Antibody Fv design against a C_GCAxxG_C_C family protein

The target is a C_GCAxxG_C_C family protein from an Oscillospiraceae bacterium.

Target sequence: MSKRDIAMAFHSQGFNCAQSVFLAFCEDFGVSKDLAATLSLPFGGGMGQMRETCGALTGAFMVLGLANKQNEAPTPQEKALCYEKVRSLAESFQAENSSMLCRELLALAQENNEKKNCHELVGYTAELLEKFLKNN

Starting Fv, with heavy (HC) and light (LC) chains each numbered sequentially: VH: EVQLVESGGGLVQPGGSLRLSCSASGFTFSFNHMHWVRQVPGKGLVWISFTAPFTDFKAYADSVRGRFIISRDNAKNTLYLEMNNLRGEDTAVYYCARLSYRYGDWGQGTLVTVSS VL: DIQLTQSPDSLAVSLGERATINCKSSQSLYMSSFGGNGLNWYQQRPGQPPRLLIHWASNRASGVPDRFSGSGFGTDFTLTITSLQAEDVAIYYCQQRRTPRLTFGQGTKLEIK

This is the structural model for those sequences.
Amino acid sequence: MSKRDIAMAFHSQGFNCAQSVFLAFCEDFGVSKDLAATLSLPFGGGMGQMRETCGALTGAFMVLGLANKQNEAPTPQEKALCYEKVRSLAESFQAENSSMLCRELLALAQENNEKKNCHELVGYTAELLEKFLKNN
Amino acid sequence: EVQLVESGGGLVQPGGSLRLSCSASGFTFSFNHMHWVRQVPGKGLVWISFTAPFTDFKAYADSVRGRFIISRDNAKNTLYLEMNNLRGEDTAVYYCARLSYRYGDWGQGTLVTVSS
Amino acid sequence: DIQLTQSPDSLAVSLGERATINCKSSQSLYMSSFGGNGLNWYQQRPGQPPRLLIHWASNRASGVPDRFSGSGFGTDFTLTITSLQAEDVAIYYCQQRRTPRLTFGQGTKLEIK
Repeated sequence: MSKRDIAMAFHSQGFNCAQSVFLAFCEDFGVSKDLAATLSLPFGGGMGQMRETCGALTGAFMVLGLANKQNEAPTPQEKALCYEKVRSLAESFQAENSSMLCRELLALAQENNEKKNCHELVGYTAELLEKFLKNN
Repeated sequence: EVQLVESGGGLVQPGGSLRLSCSASGFTFSFNHMHWVRQVPGKGLVWISFTAPFTDFKAYADSVRGRFIISRDNAKNTLYLEMNNLRGEDTAVYYCARLSYRYGDWGQGTLVTVSS
Repeated sequence: DIQLTQSPDSLAVSLGERATINCKSSQSLYMSSFGGNGLNWYQQRPGQPPRLLIHWASNRASGVPDRFSGSGFGTDFTLTITSLQAEDVAIYYCQQRRTPRLTFGQGTKLEIK
């Protein structure tokens, strides 16, 4: 099963967008599903329903954290590399979806059949992240 | 240091085809949208196409849609532009560019001349 | 597509004086996801590729002298060059990145009077 399908299945079970994306990848990095769901819960609804950054995308950022795991405080270079990965993922998300903000994405989906709803954004983001990780 | 080096330009007759390449170094190619931009000598900059770093998301200017094909090879850090059914108005210097929210890196350009 | 119109098309300014170049967009370039305007300025000296001067409407790129400044919001943007120097002779372009299909202004040729 693709990461897209796995994340969308979690979303159908009632997990929020951030949880759904993070759960699809967490065990690949040695994090249990229970811990992953706990840590990612606050980031749904654009971070606690504030409708800021899309939860699917913040869930993906948490996976990038695991992929760049450090046992010590990161050097400036290690931080810069991680942030570059964040920006790369965010730029791709923005280019294809017109926004990274939950409130704007919800409005677009409500008024345009061609724009992704939250469920589709979960699948899209999991797929984007999977391709990113395979190239990096 | 960021370097973008175009190659493959030259003289071609109308209706012909040409393939441009751009070799990239000094940055993580696989993180970045890559673009082709052209400039007719003595004229302004005209965006042609981009290709996304991870997906098959691409776009083309209307003047080249259906004739040009952008592609990339992330393993080789190389961007390509396949140009088909070339016309006189395609005569220009073609630039490879990394155009992001924070970056504006350009190659030196390669001249394509379409003439009988 | 978003259209960008620069004014003037050309200008001549004495050494040491100030040059002002305007860019008007057919649509707002404000990007709420990023808290800024997706408008860049480029300099192209004769025989050279473009060089990034300003990104996000007002942020100077690395290595760009502080005599170059950008300002504006939404649809109206300005590039200002103070204390004009001989090496500033170039064509200047604005470029939007609000949308994935990028567009450039037609260019403004700056000459020394």

All structures and binding effects here are computed predictions, not measurements.

Variant 1. Change: HC F31->I + HC T55->G + HC F57->K. Predicted hold on the target: much looser. In the starting design, HC F31 lies against target L81, E84, K85, S88, F132 and N136, HC T55 hydrogen-bonds to E96, and HC F57 covers A95 and E96. The variant cannot be placed reliably, and the three effects cannot be separated. The starting design remains the baseline.

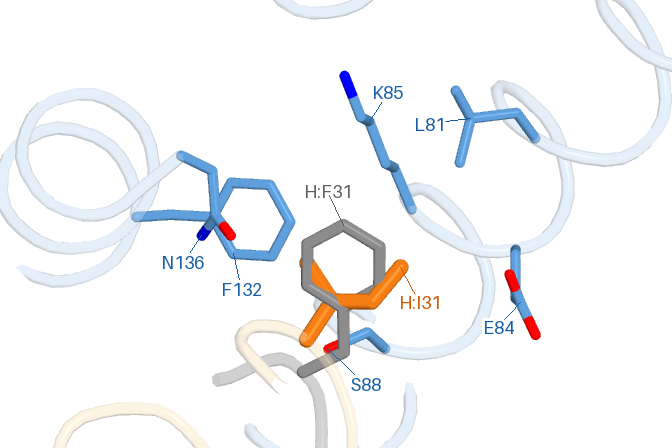
HC F31->I near target K85, S88 and F132, with the old side chain gray, the new one orange and target residues blue. Each close-up shows one of several predicted models, with close polar atoms joined by dashes; the text goes by what most predictions agree on, which may be fewer bonds.

Variant 2. Status of HC P53->A + LC S33->Y: predicted affinity greatly diminished versus the baseline. HC P53 only grazes target S92, but LC S33 hydrogen-bonds to Q94, S99 and the M100 backbone. No dependable model results. Tyrosine may be too large for the serine's polar niche, though losing proline could also loosen CDR-H2.

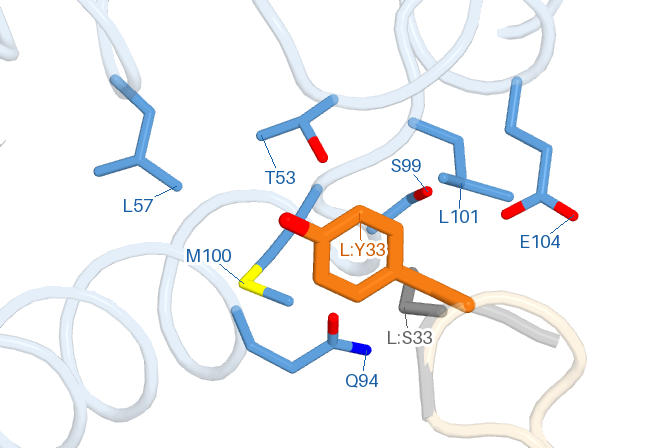
LC S33->Y, overlaid on the earlier pose, near target Q94, S99 and M100.

Variant 3. Relative to the baseline, HC F57->V makes the modelled interaction much weaker. The CDR-H2 phenylalanine rests on target A95 and E96, and with valine the binding position becomes uncertain. A short side chain probably cannot cover this patch of helix.

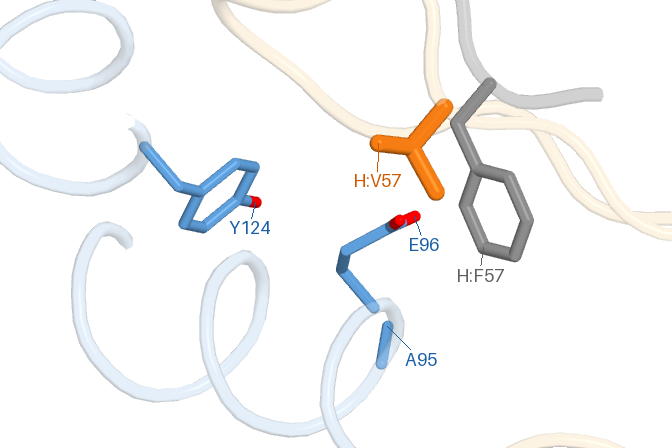
HC F57->V near target A95, E96 and Y124.

Variant 4. The HC F31->L variant's predicted affinity rises above the baseline. This CDR-H1 leucine keeps the contacts with target E84, K85, S88 and F132 and the backbone hydrogen bond to S88, while dropping L81 and N136 in this model. No new contact explains the gain, but a smaller, flexible hydrophobic group may settle more easily between the helices. This becomes the baseline.

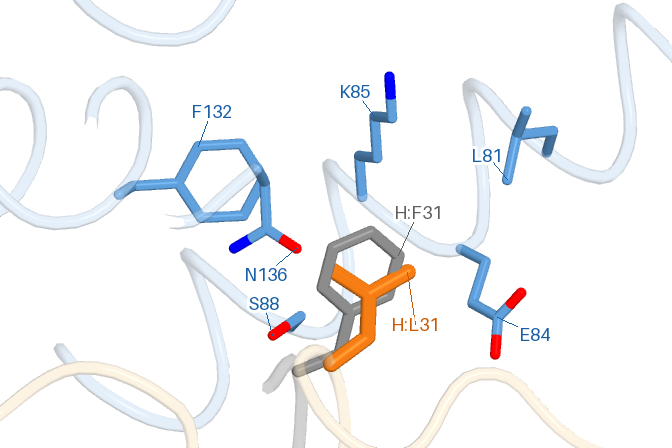
HC F31->L near target E84, K85, S88 and F132.

Variant 5. HC T28->H + HC F54->Y + LC P100->I, when placed in the baseline, leaves predicted binding about where it was. HC H28 reaches target L81, and LC I100 meets A95 as proline did. HC Y54 keeps most of the phenylalanine's packing, including L128 and F132, and adds hydrogen bonds to S88, S92 and the L89 backbone. These may only repay the cost of burying a hydroxyl. The substitutions are not kept.

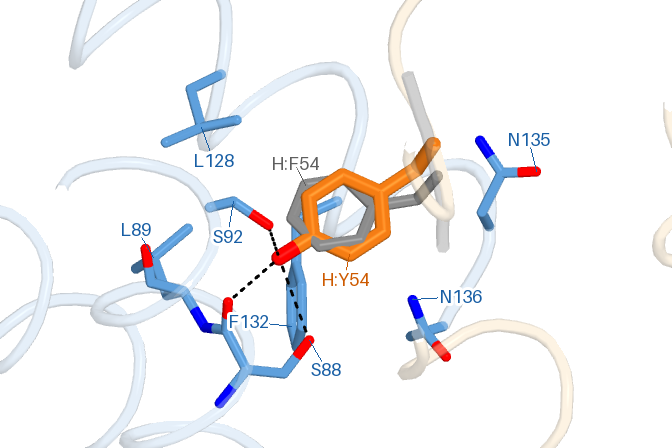
HC F54->Y near target S88, L89, S92 and F132.

Variant 6. Change: HC Y101->F. Predicted hold on the target: neither tighter nor looser. The CDR-H3 ring shifts its contact from target R87 to E91, and the hydroxyl appears dispensable. The baseline stays.

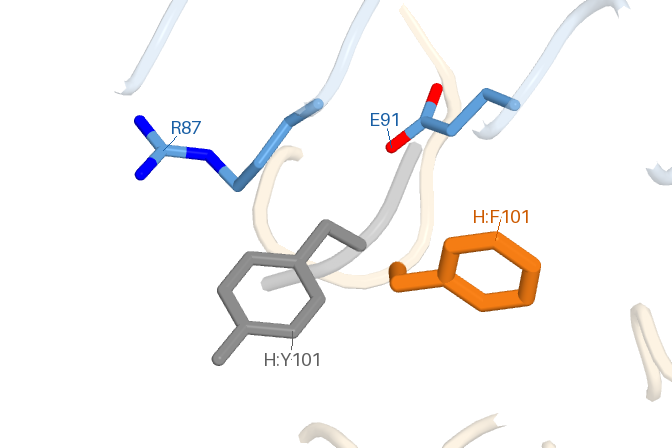
HC Y101->F near target R87 and E91.

Variant 7. Status of HC P53->Q: predicted affinity sharply diminished versus the baseline. Proline hardly meets target S88 and S92, whereas glutamine hydrogen-bonds to both. However, neighbouring HC F54 loses its contact with target L89. Proline probably helps shape CDR-H2, a role the added bonds do not replace.

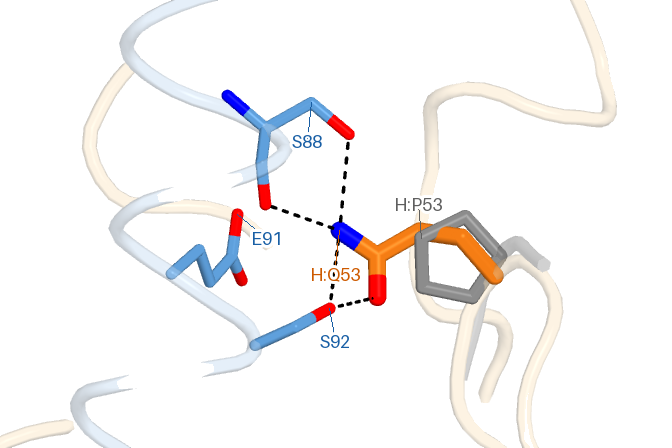
HC P53->Q near target S88, E91 and S92.

Variant 8. Relative to the baseline, HC F54->V + HC Y101->F + LC F34->Y makes the modelled interaction stronger. HC V54 retains target K131, F132 and N135 but gives up L89, S92 and L128. HC F101 again moves from R87 to E91, while LC Y34 leaves E91 and stays on Q94 and M100. HC Y101->F was neutral alone, so the gain probably involves one or both of the others, though the contacts do not explain it. All three enter the baseline.

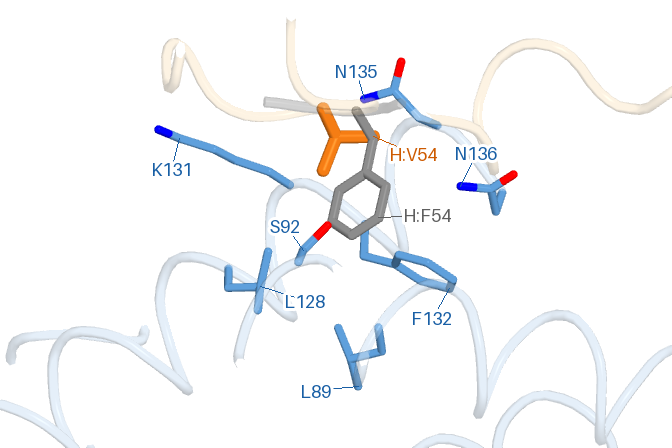
HC F54->V near target L128, K131, F132 and N135.

Variant 9. The HC L31->G + LC R97->T variant's predicted affinity sinks far below the baseline. Glycine removes the side chain lying on target E84, K85, S88, F132 and N136, and threonine cannot reproduce the CDR-L3 salt bridge from LC R97 to target E91. No reliable arrangement emerges, and either loss could be responsible.

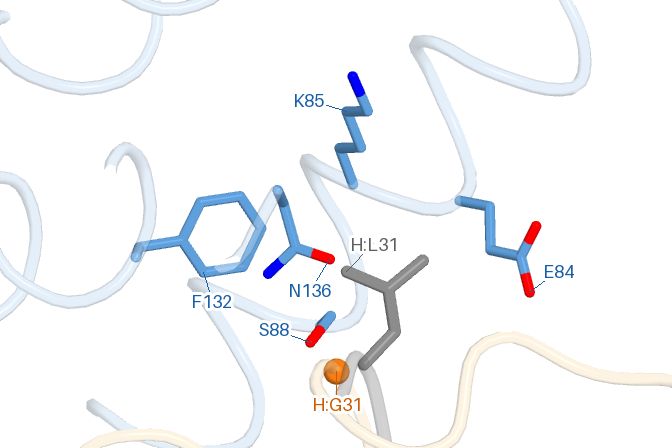
HC L31->G, overlaid on the earlier pose, near target K85, S88 and F132.

Variant 10. HC R102->Y + LC G36->K, when placed in the baseline, favorably shifts predicted binding. HC R102 holds a positive charge against target R87, and tyrosine keeps that contact without the charge. Relief of repulsion is the likely explanation. LC position 36 makes no lasting target contact before or after, but an indirect contribution remains possible. Both substitutions are carried forward.

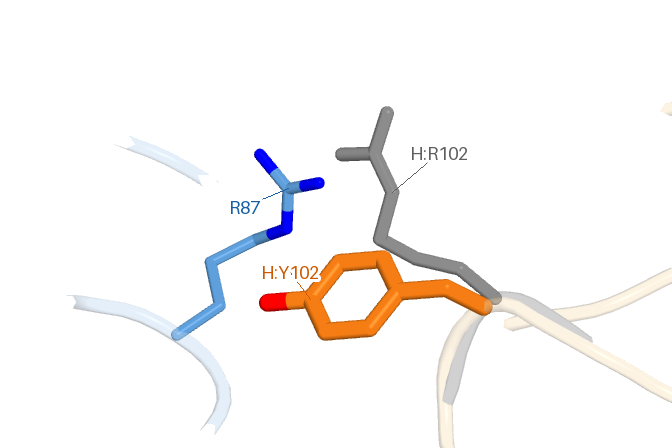
HC R102->Y beside target R87.

Variant 11. Change: HC S100->R + LC S33->Y. Predicted hold on the target: far looser. HC S100 only brushes target E91, and although arginine could in principle pair with it, the complex cannot be modelled with confidence. Tyrosine again displaces the LC serine that bonds to target Q94, S99 and M100. This recurrence suggests crowding, but neither substitution is tested alone.

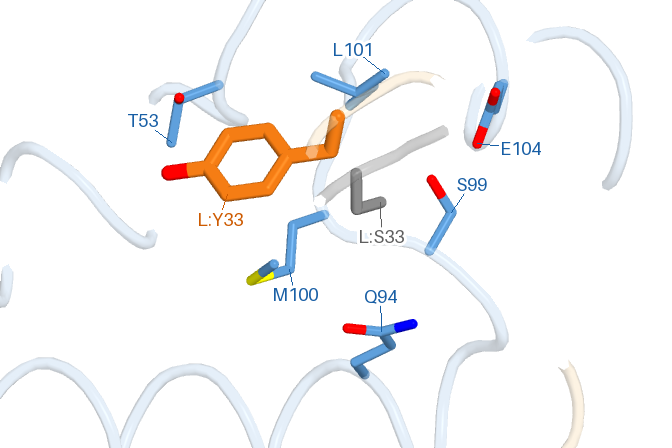
LC S33->Y near target Q94, S99, M100 and E104.

Variant 12. Status of HC V54->W + LC S33->A + LC R97->T: predicted affinity greatly diminished versus the baseline. HC W54 adds packing on target L89, S92 and L128 and a hydrogen bond to S88, and HC Y102 gains E91. Against this, LC A33 touches M100 and L101 but loses the serine's hydrogen bonds, and the E91 salt bridge disappears. HC S30 and HC N74 also lose their bonds to target N135, and HC L31 leaves N136. The polar losses plausibly outweigh the added packing.

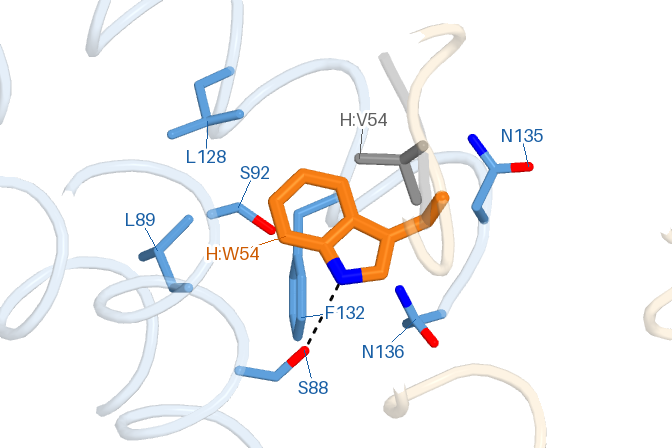
HC V54->W near target S88, L89, L128 and F132.

Variant 13. Relative to the baseline, HC T55->G + HC G104->S makes the modelled interaction neither stronger nor weaker. HC T55 now only skims target E96, L128 and K131, so glycine gives up little. HC position 104 has no stable contact either way, and HC F101 picks up target Q94. Neither substitution is kept.

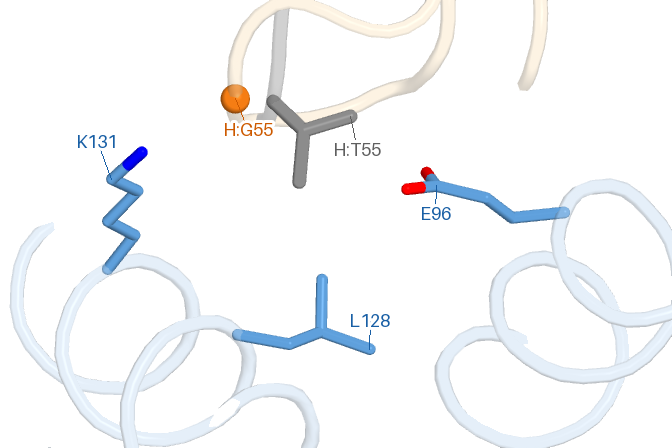
HC T55->G near target E96, L128 and K131.

Variant 14. The HC L99->Q variant's predicted affinity stays about level with the baseline. Leucine's marginal contact with target E91 disappears, as does that residue's packing with HC H33. HC F101 gains R87 and a backbone hydrogen bond to E91, so the shifts may cancel. The baseline is unchanged.

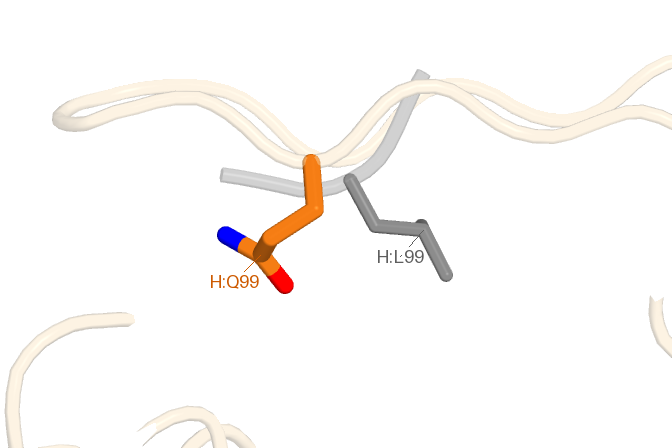
HC L99->Q, with no target residue close enough to be drawn.

Variant 15. HC S30->G + HC L31->E, when placed in the baseline, shifts predicted binding very unfavorably. Glycine loses the hydrogen bonds to target N136 and the N135 backbone. Glutamate forms a salt bridge with K85 but gives up packing on E84, K85 and S88. New contacts from HC T55 to target E96 and HC Y103 to target E84 do not compensate. A charge beside target F132 may be costly, though the lost serine could matter as much.

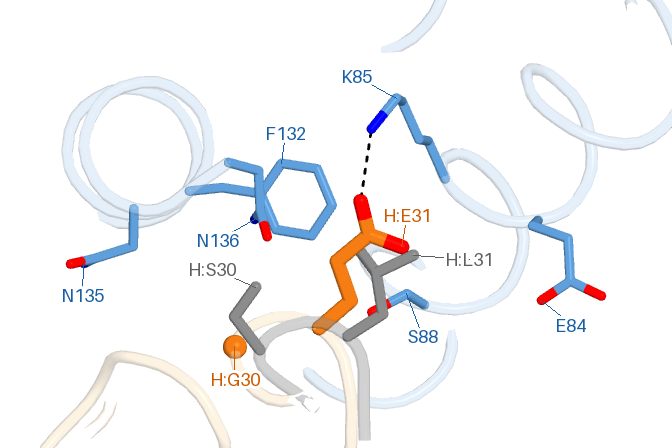
HC S30->G + HC L31->E near target K85, F132, N135 and N136.

Variant 16. Change: HC H33->Q + HC Y102->G + HC Y103->S. Predicted hold on the target: much looser. Three rings go at once: HC H33 on target E91 and S92, HC Y102 on R87, and HC Y103 at the fringe of E84 and R87. The variant has no trustworthy placement, perhaps because too little surface remains against this helix.

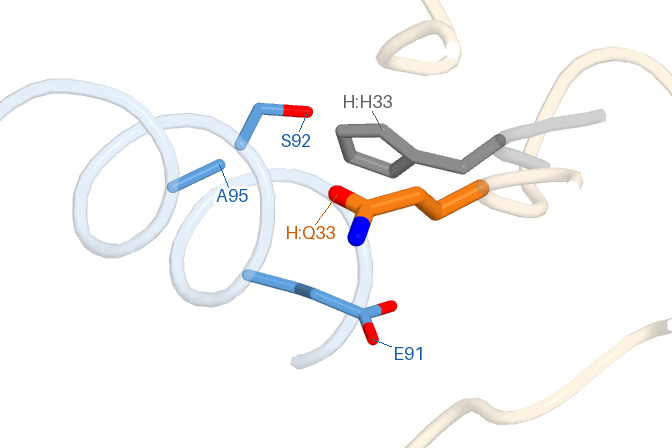
HC H33->Q near target E91, S92 and A95.

Variant 17. Status of HC S30->T + HC F57->V + LC S32->Y: predicted affinity sharply diminished versus the baseline. HC T30 keeps the hydrogen bonds to target N135 and N136, although framework HC N74 loses its bond to N135. LC Y32 trades a hydrogen bond to target E104 for packing. HC V57 leaves A95 and scarcely reaches E96. Given variant 3, it is a likely contributor.

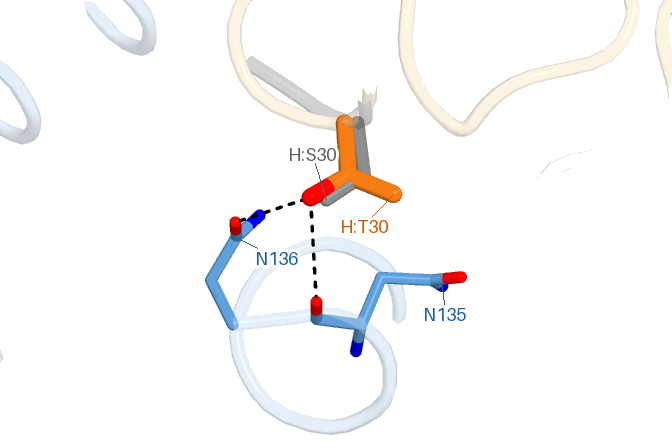
HC S30->T near target N135 and N136.

The best design overall is variant 10, predicted to bind far better than the start, with a confidently modelled interface. It carries HC F31->L + HC F54->V + HC Y101->F + HC R102->Y + LC F34->Y + LC G36->K.

Final sequence: VH: EVQLVESGGGLVQPGGSLRLSCSASGFTFSLNHMHWVRQVPGKGLVWISFTAPVTDFKAYADSVRGRFIISRDNAKNTLYLEMNNLRGEDTAVYYCARLSFYYGDWGQGTLVTVSS VL: DIQLTQSPDSLAVSLGERATINCKSSQSLYMSSYGKNGLNWYQQRPGQPPRLLIHWASNRASGVPDRFSGSGFGTDFTLTITSLQAEDVAIYYCQQRRTPRLTFGQGTKLEIK

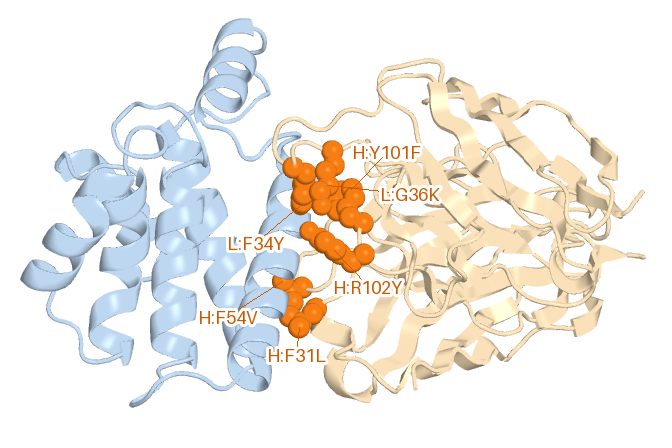
The final complex, with the target pale blue, the binder pale orange and side chains differing from the start as orange spheres.

For this target, the predictions favor close packing along the helix from E84 to E96 and against F132. That means leucine at HC 31, an aromatic ring at HC 57 over target A95 and E96, and proline retained at HC 53. HC H33 and HC F101 cover target E91, and an uncharged ring at HC 102 appears to suit target R87. Valine suffices at HC 54, while HC 55 and HC 99 tolerate change.

The favored designs also keep their polar anchors: HC S30 and HC N74 at the target's C-terminus, LC R97 paired with target E91, LC S32 at target E104, and a small hydroxyl side chain at LC 33 for target Q94, S99 and M100, with LC Y34 packed alongside. Though mostly drawn from combined substitutions, the predictions argue against bulk at LC 33, glycine or charge at HC 31, a positive charge facing target R87, and adding hydrogen bonds at the expense of existing fit.